Side-chain edits in a minibinder against Arabidopsis RRP46

The target was the exosome complex exonuclease RRP46 homolog from Arabidopsis thaliana.

Target sequence: MEIDREDGRTPNQLRPLACSRNILHRPHGSASWSQGDTKVLAAVYGPKAGTKKNENAEKACFEVIWKPKSGQIGKVEKEYEMILKRTIQSICVLTVNPNTTTSVIIQVVHDDGSLLPCAINAACAALVDAGIPMKHLAVAICCCLAENGYLVLDPNKLEEKKMTAFAYLVFPNTTLSVLPEGSSVAEGEPVEHGIITSITHGVMSVDDYFLCVENGRAATASLSAFFRKNFQQSSSKAG

Starting binder sequence: GRYFVKIVFREEEIDEDAEEEEEPDPREGEIRIMNKGGKVYVFFTVESKEEKERMKKFVMEEFGVTEEDLIEIKFEEVKEN

Co-folded model of the target and the binder:
Amino acid sequence: MEIDREDGRTPNQLRPLACSRNILHRPHGSASWSQGDTKVLAAVYGPKAGTKKNENAEKACFEVIWKPKSGQIGKVEKEYEMILKRTIQSICVLTVNPNTTTSVIIQVVHDDGSLLPCAINAACAALVDAGIPMKHLAVAICCCLAENGYLVLDPNKLEEKKMTAFAYLVFPNTTLSVLPEGSSVAEGEPVEHGIITSITHGVMSVDDYFLCVENGRAATASLSAFFRKNFQQSSSKAG
Amino acid sequence: GRYFVKIVFREEEIDEDAEEEEEPDPREGEIRIMNKGGKVYVFFTVESKEEKERMKKFVMEEFGVTEEDLIEIKFEEVKEN
């Protein structure tokens, strides 16, 4: 039978990736990230001195502000802010900049599916661009389950409308060569994780979830390689 | 019947001042894994104890943890009213 994906992709095939850094002048760091037609901008402001009321003497604080393409944020966008905040806090070195707050602004440019993974990837690129100390990188992907048990990665918006369940999966990339100065953790506590964040929606059996994780993890190799090449190529352009 | 499961384990130095992660609505059946305060919180819903044990084994393998790292495990029937 022919593949059911209208854009001709195989089930585990990602859409074309694009990333640009330092795209805005005023933030400390910025990036755009695209997966096919889905595009997100991320901007990082800070670290800045915290207020006495919100001060944490031992750790950096993060806030995430989601800006939809149009209109006001609703429940879905507030959940995305929380997921991003937890993910950012788990990948950053929080003890280096105590008594500060860093703001991560997410601006949706175009939503053609897999929006939250695209936003997480953009945020990660912007954090590196801003020089925020990090334990490791993160890469995110969506895995969807169709009615007939068919799994696809990186769905576009039409595919999302047809799916019965999906998983947002965030995996580590432990390559340290592109991380900002001050990113090392204390020796003897290696930063190796399986899943950083996992959120599902819809009915998903344990077996389907395991398959989503296996297929999603397999795809992170190409996402991580793309991230690494992008940062290395940008550095070489300084000549 | 369905059963709600919460697993919490130590991954890093625990922040004793951090609040616990809020439990999701068990009726939604979501699978959630998130970090907070040096702990990893895992929430899911299963239809049997066998599925719970499969998910627990998965979590332990995924994070390289053992029973000694477990802080809490909760297994409760979901009320569908």

All structures and binding effects described here were predicted by computation, and none was measured.

1. The starting binder, as the first parent, received E11H and R54H. Its loop residue Glu11 had no steady partner, while Arg54 in helix 1 formed a salt bridge with target Asp207. The variant ranked worse and was set aside. His11 made no lasting contact, and His54 lay against target Phe210. Losing the charge pair was a plausible cause, although the edits were not separated.

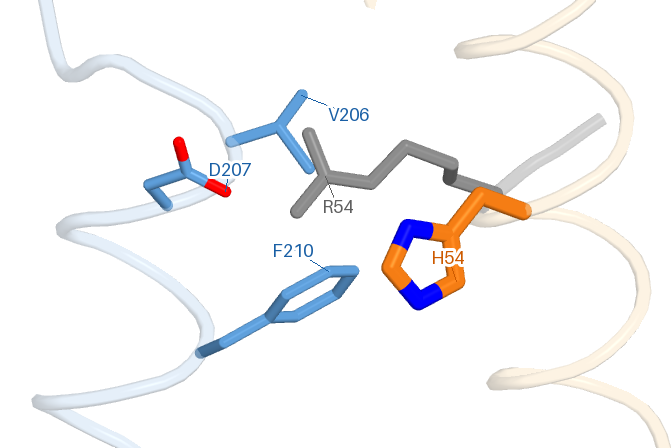
R54H beside target Val206, Asp207 and Phe210, with the old side chain gray, the new one orange and target residues blue. Dashes in these pictures mark polar contacts in a single prediction; the text counts only contacts that most of the models share.

2. E11T alone replaced the same unengaged loop glutamate. Predicted affinity rose, and this variant became the parent. Thr11 also had no steady partner, so direct contacts did not explain the gain. The effect may have been indirect: binder Glu19 gained a salt bridge with target Arg86, while binder Glu12 lost its bridge to target Lys135.

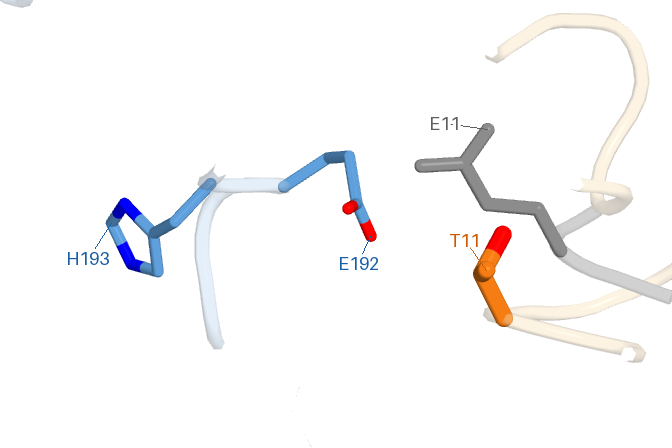
E11T near target Glu192 and His193.

3. R32Y and M55K came together. Arg32, in binder strand 2, had paired with target Glu79 and touched Ile199; Met55, in helix 1, had rested on target Tyr209 and Phe210. Predicted affinity fell sharply. Tyr32 kept only the Ile199 contact, and Lys55 touched target Val206 instead of the aromatic rings. Removing a salt bridge and placing a charge on a hydrophobic patch could each have contributed.

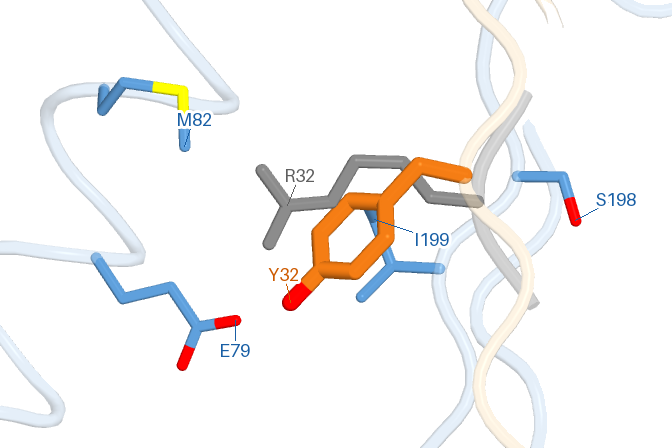
R32Y with target Glu79, Met82, Ser198 and Ile199.

4. N35S shortened a strand 2 residue that had leaned on target Ile196 and shared a backbone hydrogen bond with it. The edit was predicted to stabilize the complex and joined E11T in the parent. Ser35 only grazed target Arg86, Ser90 and Ile196, but binder Met34 now reached Arg86. A smaller side chain may have let its neighbors settle more favorably.

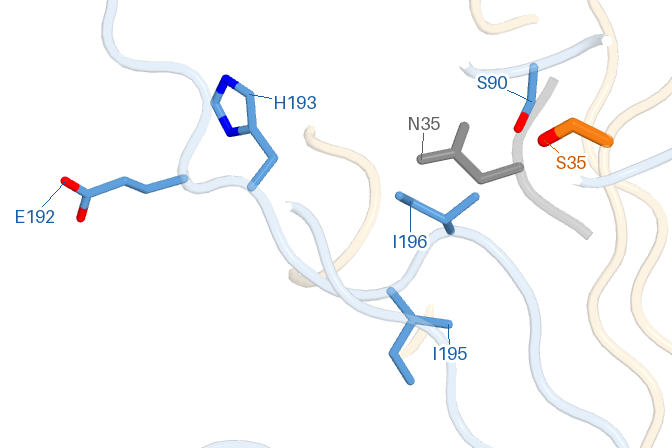
N35S among target Ser90, Glu192, His193, Ile195 and Ile196.

5. E30T changed a loop glutamate that touched target Thr200, hydrogen-bonded to His201 and sat near the like charge of Glu79. The ranking was about level, and the parent stayed. Thr30 retained only the Thr200 contact. Relief from repulsion may have offset the lost hydrogen bond.

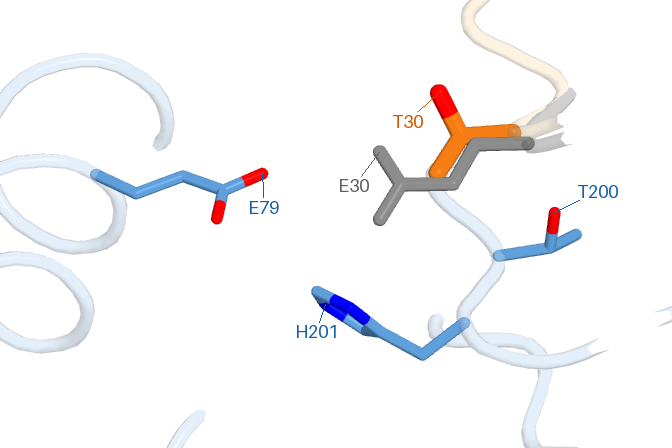
E30T with target Glu79, Thr200 and His201.

6. I33Y altered a strand 2 residue that lay against target Ser198 and paired with its backbone. The variant ranked far worse. Tyr33 preserved those interactions and also reached target Ile195, but binder Glu62 lost its hydrogen bond to the Ile195 backbone. The bulky ring probably disturbed the surrounding fit.

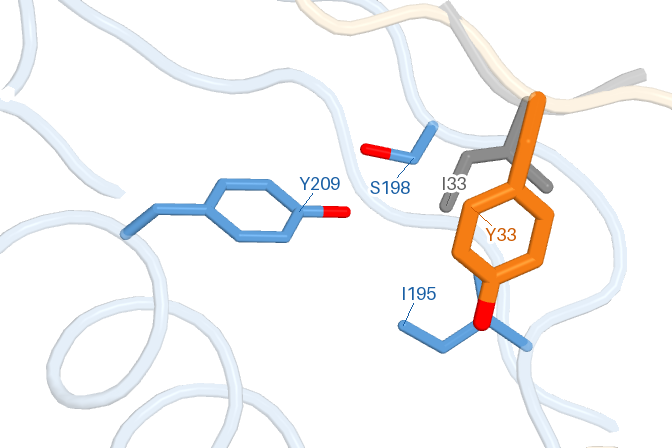
I33Y beside target Ile195, Ser198 and Tyr209.

7. I31L and S35D both fell in strand 2. Ile31 had hydrogen-bonded through its backbone to target Thr200 and nestled against Thr200 and Tyr209; Ser35 had made only glancing contacts. The pair was predicted to destabilize the complex greatly. Leu31 kept the old contacts and added target Ser198, while Asp35 hydrogen-bonded to target Ser90. Binder Met34, however, left target Ile199. Altered branching or the new charge might have strained the strand's fit.

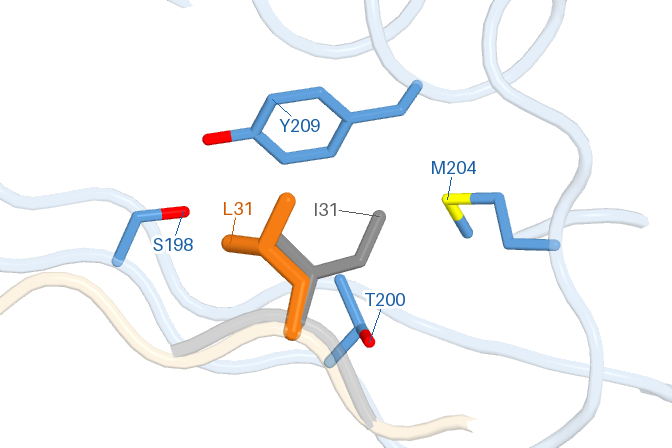
I31L with target Ser198, Thr200, Met204 and Tyr209.

8. R32H and I33R replaced the strand residues that paired with target Glu79 and the Ser198 backbone, respectively. Predicted affinity fell. The binder shifted, leaving His32 with faint contacts, while Arg33 formed a salt bridge with target Glu192 and a backbone bond with Ile196. Binder Ile31 lost its hydrogen bonds to target Thr200, suggesting that the new strand alignment was a poor substitute.

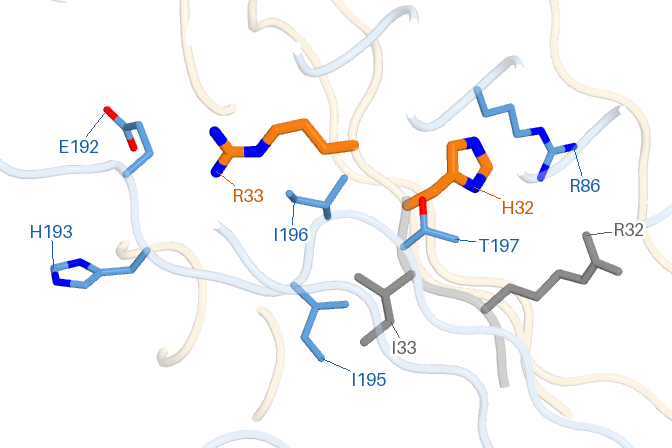
I33R and R32H near target Arg86, Glu192, Ile196 and Thr197, with the old binder laid onto the new pose.

9. E30M replaced the loop glutamate beside target Glu79, Thr200 and His201. Predicted affinity hardly moved, and the edit was not kept. Met30 merely brushed Thr200. As with threonine, the glutamate's interactions appeared to have little net value.

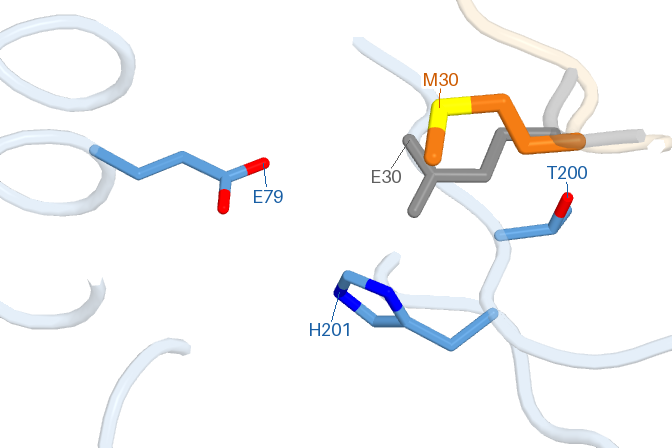
E30M near target Glu79, Thr200 and His201.

10. M55L and F63W changed helix 1, where Met55 had covered target Val206, Tyr209 and Phe210, and Phe63 had touched target Ile195. This variant ranked far below the parent. Leu55 scarcely reached Phe210, while Trp63 contacted target Gly194 and Ile195. Binder Glu62 lost its bond to the Ile195 backbone. Leucine's shorter reach, tryptophan's bulk or both may have unsettled the helix.

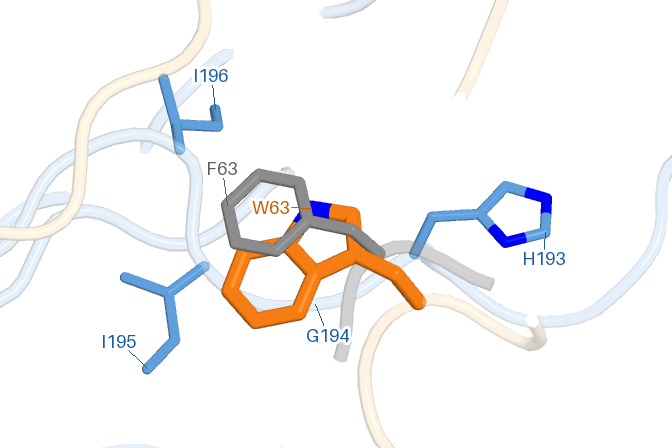
F63W beside target His193, Gly194, Ile195 and Ile196.

11. E62Q neutralized a helix residue that touched target Gly194, bonded to the Ile195 backbone and formed a salt bridge with Arg217. Predicted stability was essentially unchanged, so the parent remained. Gln62 kept the same partners, now meeting Arg217 through a hydrogen bond. Hydrogen bonding apparently sufficed here without a charge.

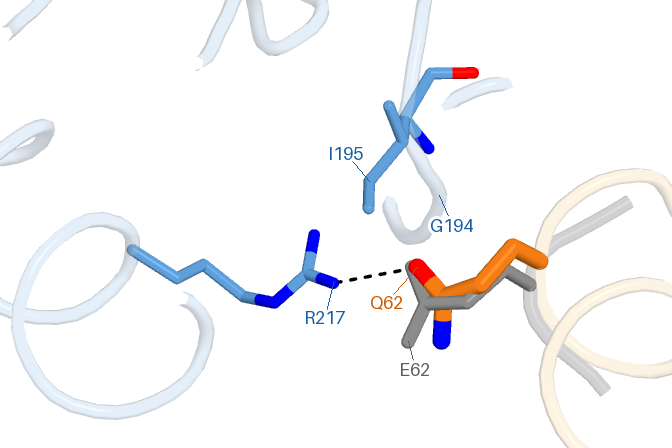
E62Q with target Gly194, Ile195 and Arg217.

12. I31S put a small polar residue at the strand position lying against target Thr200 and Tyr209. A large fall in predicted affinity followed. Ser31 kept the backbone bonds and added a side-chain hydrogen bond to Thr200, but no longer reached Tyr209. Salt bridges from the binder's loop also rearranged. The polar bond probably could not replace isoleucine's hydrophobic contact.

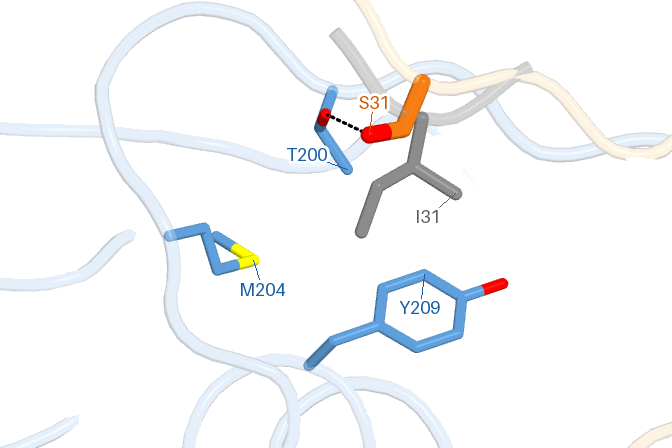
I31S with target Thr200, Met204 and Tyr209.

13. M34A trimmed a strand 2 side chain that spanned target Met82, Arg86 and Ile199. The variant ranked worse. Ala34 reached only Arg86, and binder Arg32 lost its contacts with target Glu79 and Ile199. Methionine likely both covered this surface and helped position the nearby arginine.

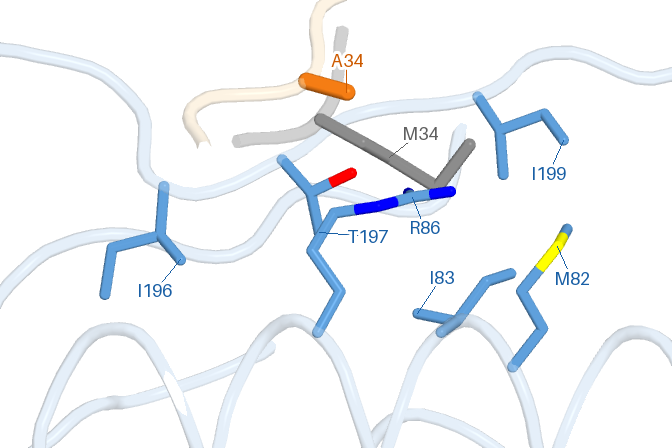
M34A among target Met82, Ile83, Arg86 and Ile199.

14. D15Q removed the charge from a loop residue paired with target Lys59. The edit was predicted to destabilize the complex. Gln15 found no steady partner. The lost salt bridge was an incomplete explanation, because it had also disappeared in variants 9 and 11 without penalty.

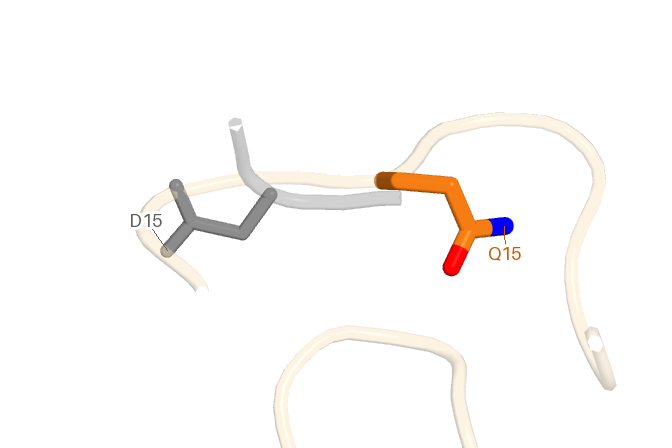
D15Q with the old binder laid onto the new pose and no target residue close enough to draw.

15. E61R and F63K introduced positive charges into helix 1, where Glu61 had no steady partner and Phe63 rested on target Ile195. The variant ranked about the same and was not carried forward. Arg61 remained unengaged, while Lys63 hydrogen-bonded to the backbone of target Ile195 and Ile196. These polar contacts may have compensated for the missing ring.

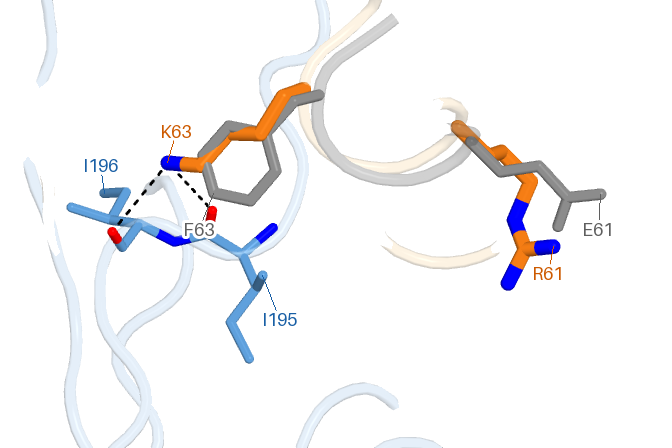
F63K and E61R with target Ile195 and Ile196.

16. E21W replaced a loop glutamate that formed a salt bridge with target Arg86. Predicted affinity dropped steeply. Trp21 spread over target Met82, Arg86 and Ile199, while binder Met34 lost contact with Met82 and Ile199. The ring seemed to compete for a surface already occupied, while also sacrificing a charge pair.

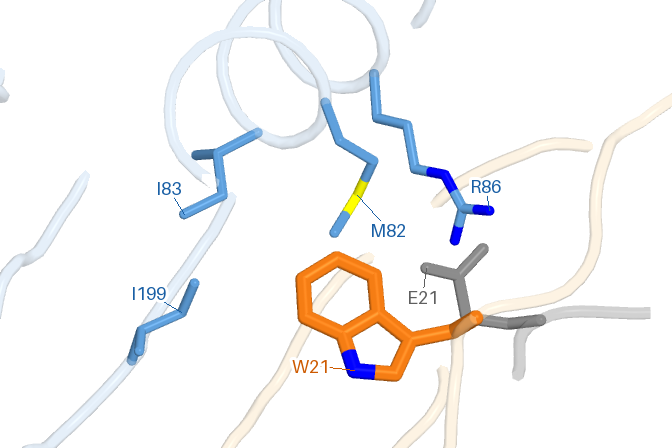
E21W against target Met82, Ile83, Arg86 and Ile199.

17. E28D shortened a loop residue that only skimmed target Val203. The ranking showed no clear change, and the parent stood. Asp28 had no lasting target contact, consistent with a peripheral position that contributed little.

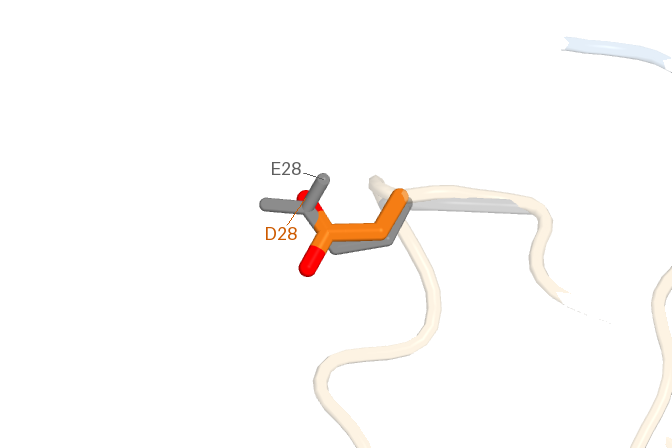
E28D, with no target residue near enough to draw.

18. S35D alone changed the strand serine that lightly touched target Arg86, Ser90 and Ile196. It ranked worse than the parent. Asp35 gained a hydrogen bond to Ser90, yet like asparagine it ranked below serine, suggesting a preference for a small side chain. The milder loss than in variant 7 implied that I31L had added its own cost there.

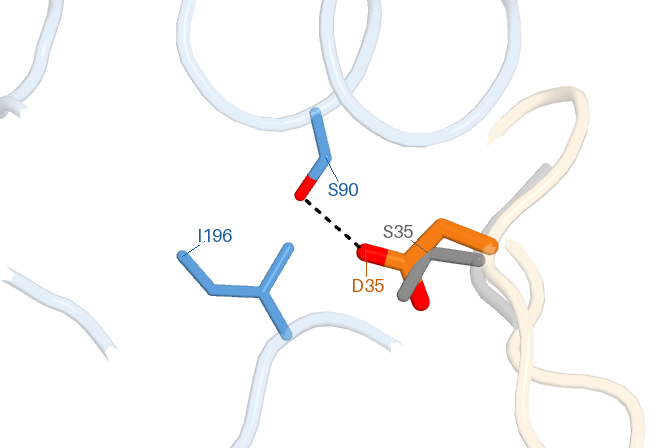
S35D beside target Ser90 and Ile196.

19. E30T and F63K were combined, replacing the loop glutamate near target Glu79, Thr200 and His201 and the helix phenylalanine on target Ile195. Predicted affinity rose slightly, making this the new parent. Thr30 just grazed Thr200, while Lys63 bonded to the Ile195 backbone and formed a salt bridge with target Glu192. That bridge may have helped, but neither edit earned sole credit, since each had appeared in a variant with no clear change.

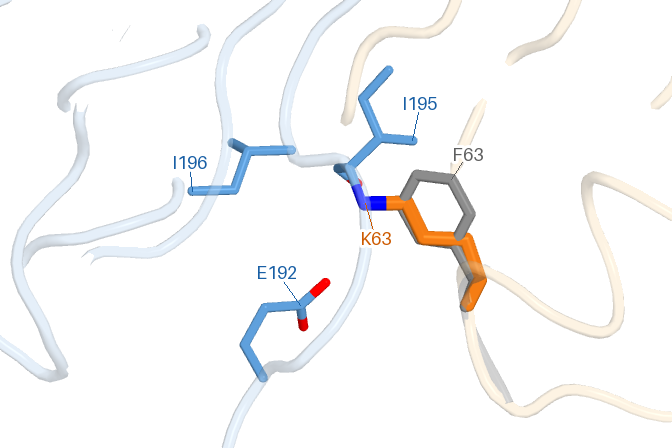
F63K with target Glu192, Ile195 and Ile196.

Variant 19 was the best design overall. It carried E11T, E30T, N35S and F63K, ranked far better than the start and had a confidently predicted interface.

Final binder sequence: GRYFVKIVFRTEEIDEDAEEEEEPDPREGTIRIMSKGGKVYVFFTVESKEEKERMKKFVMEEKGVTEEDLIEIKFEEVKEN

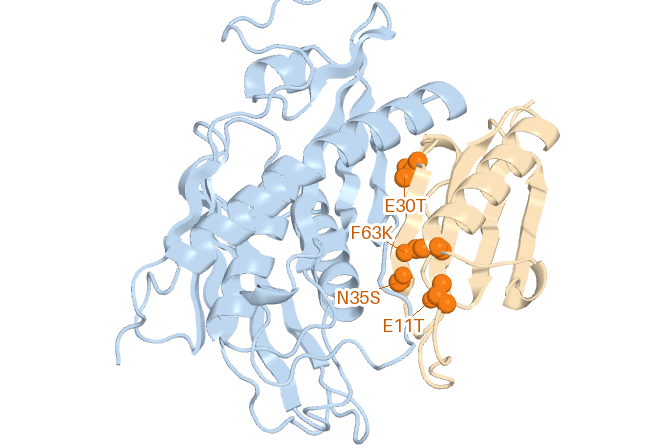
The whole final complex, with the target pale blue, the binder pale orange and side chains that differ from the start as orange spheres.

The predictions favored a binder strand paired with the backbone of target Ser198 and Thr200. Along that strand, they preferred isoleucine at positions 31 and 33, Arg32 facing target Glu79, a long hydrophobic Met34 across target Met82, Ile83 and Ile199, and a small serine at 35. In the binder helix, Met55 and Phe58 covered target Tyr209 and Phe210. Position 62 accepted either glutamate or glutamine for hydrogen bonding, and 63 accepted phenylalanine or lysine. Around this core, the better-ranked designs kept binder Glu21 opposite target Arg86, binder Arg54 opposite target Asp207, and Asp15 in the binder loop.

The predictions disfavored large aromatic residues at binder positions 21 and 33, small replacements at 31 and 34, and aspartate at 35. Replacements of Arg32, Arg54 or Met55 also fared poorly, though only in paired edits. Added contacts often came with lower predicted affinity when they disturbed existing ones.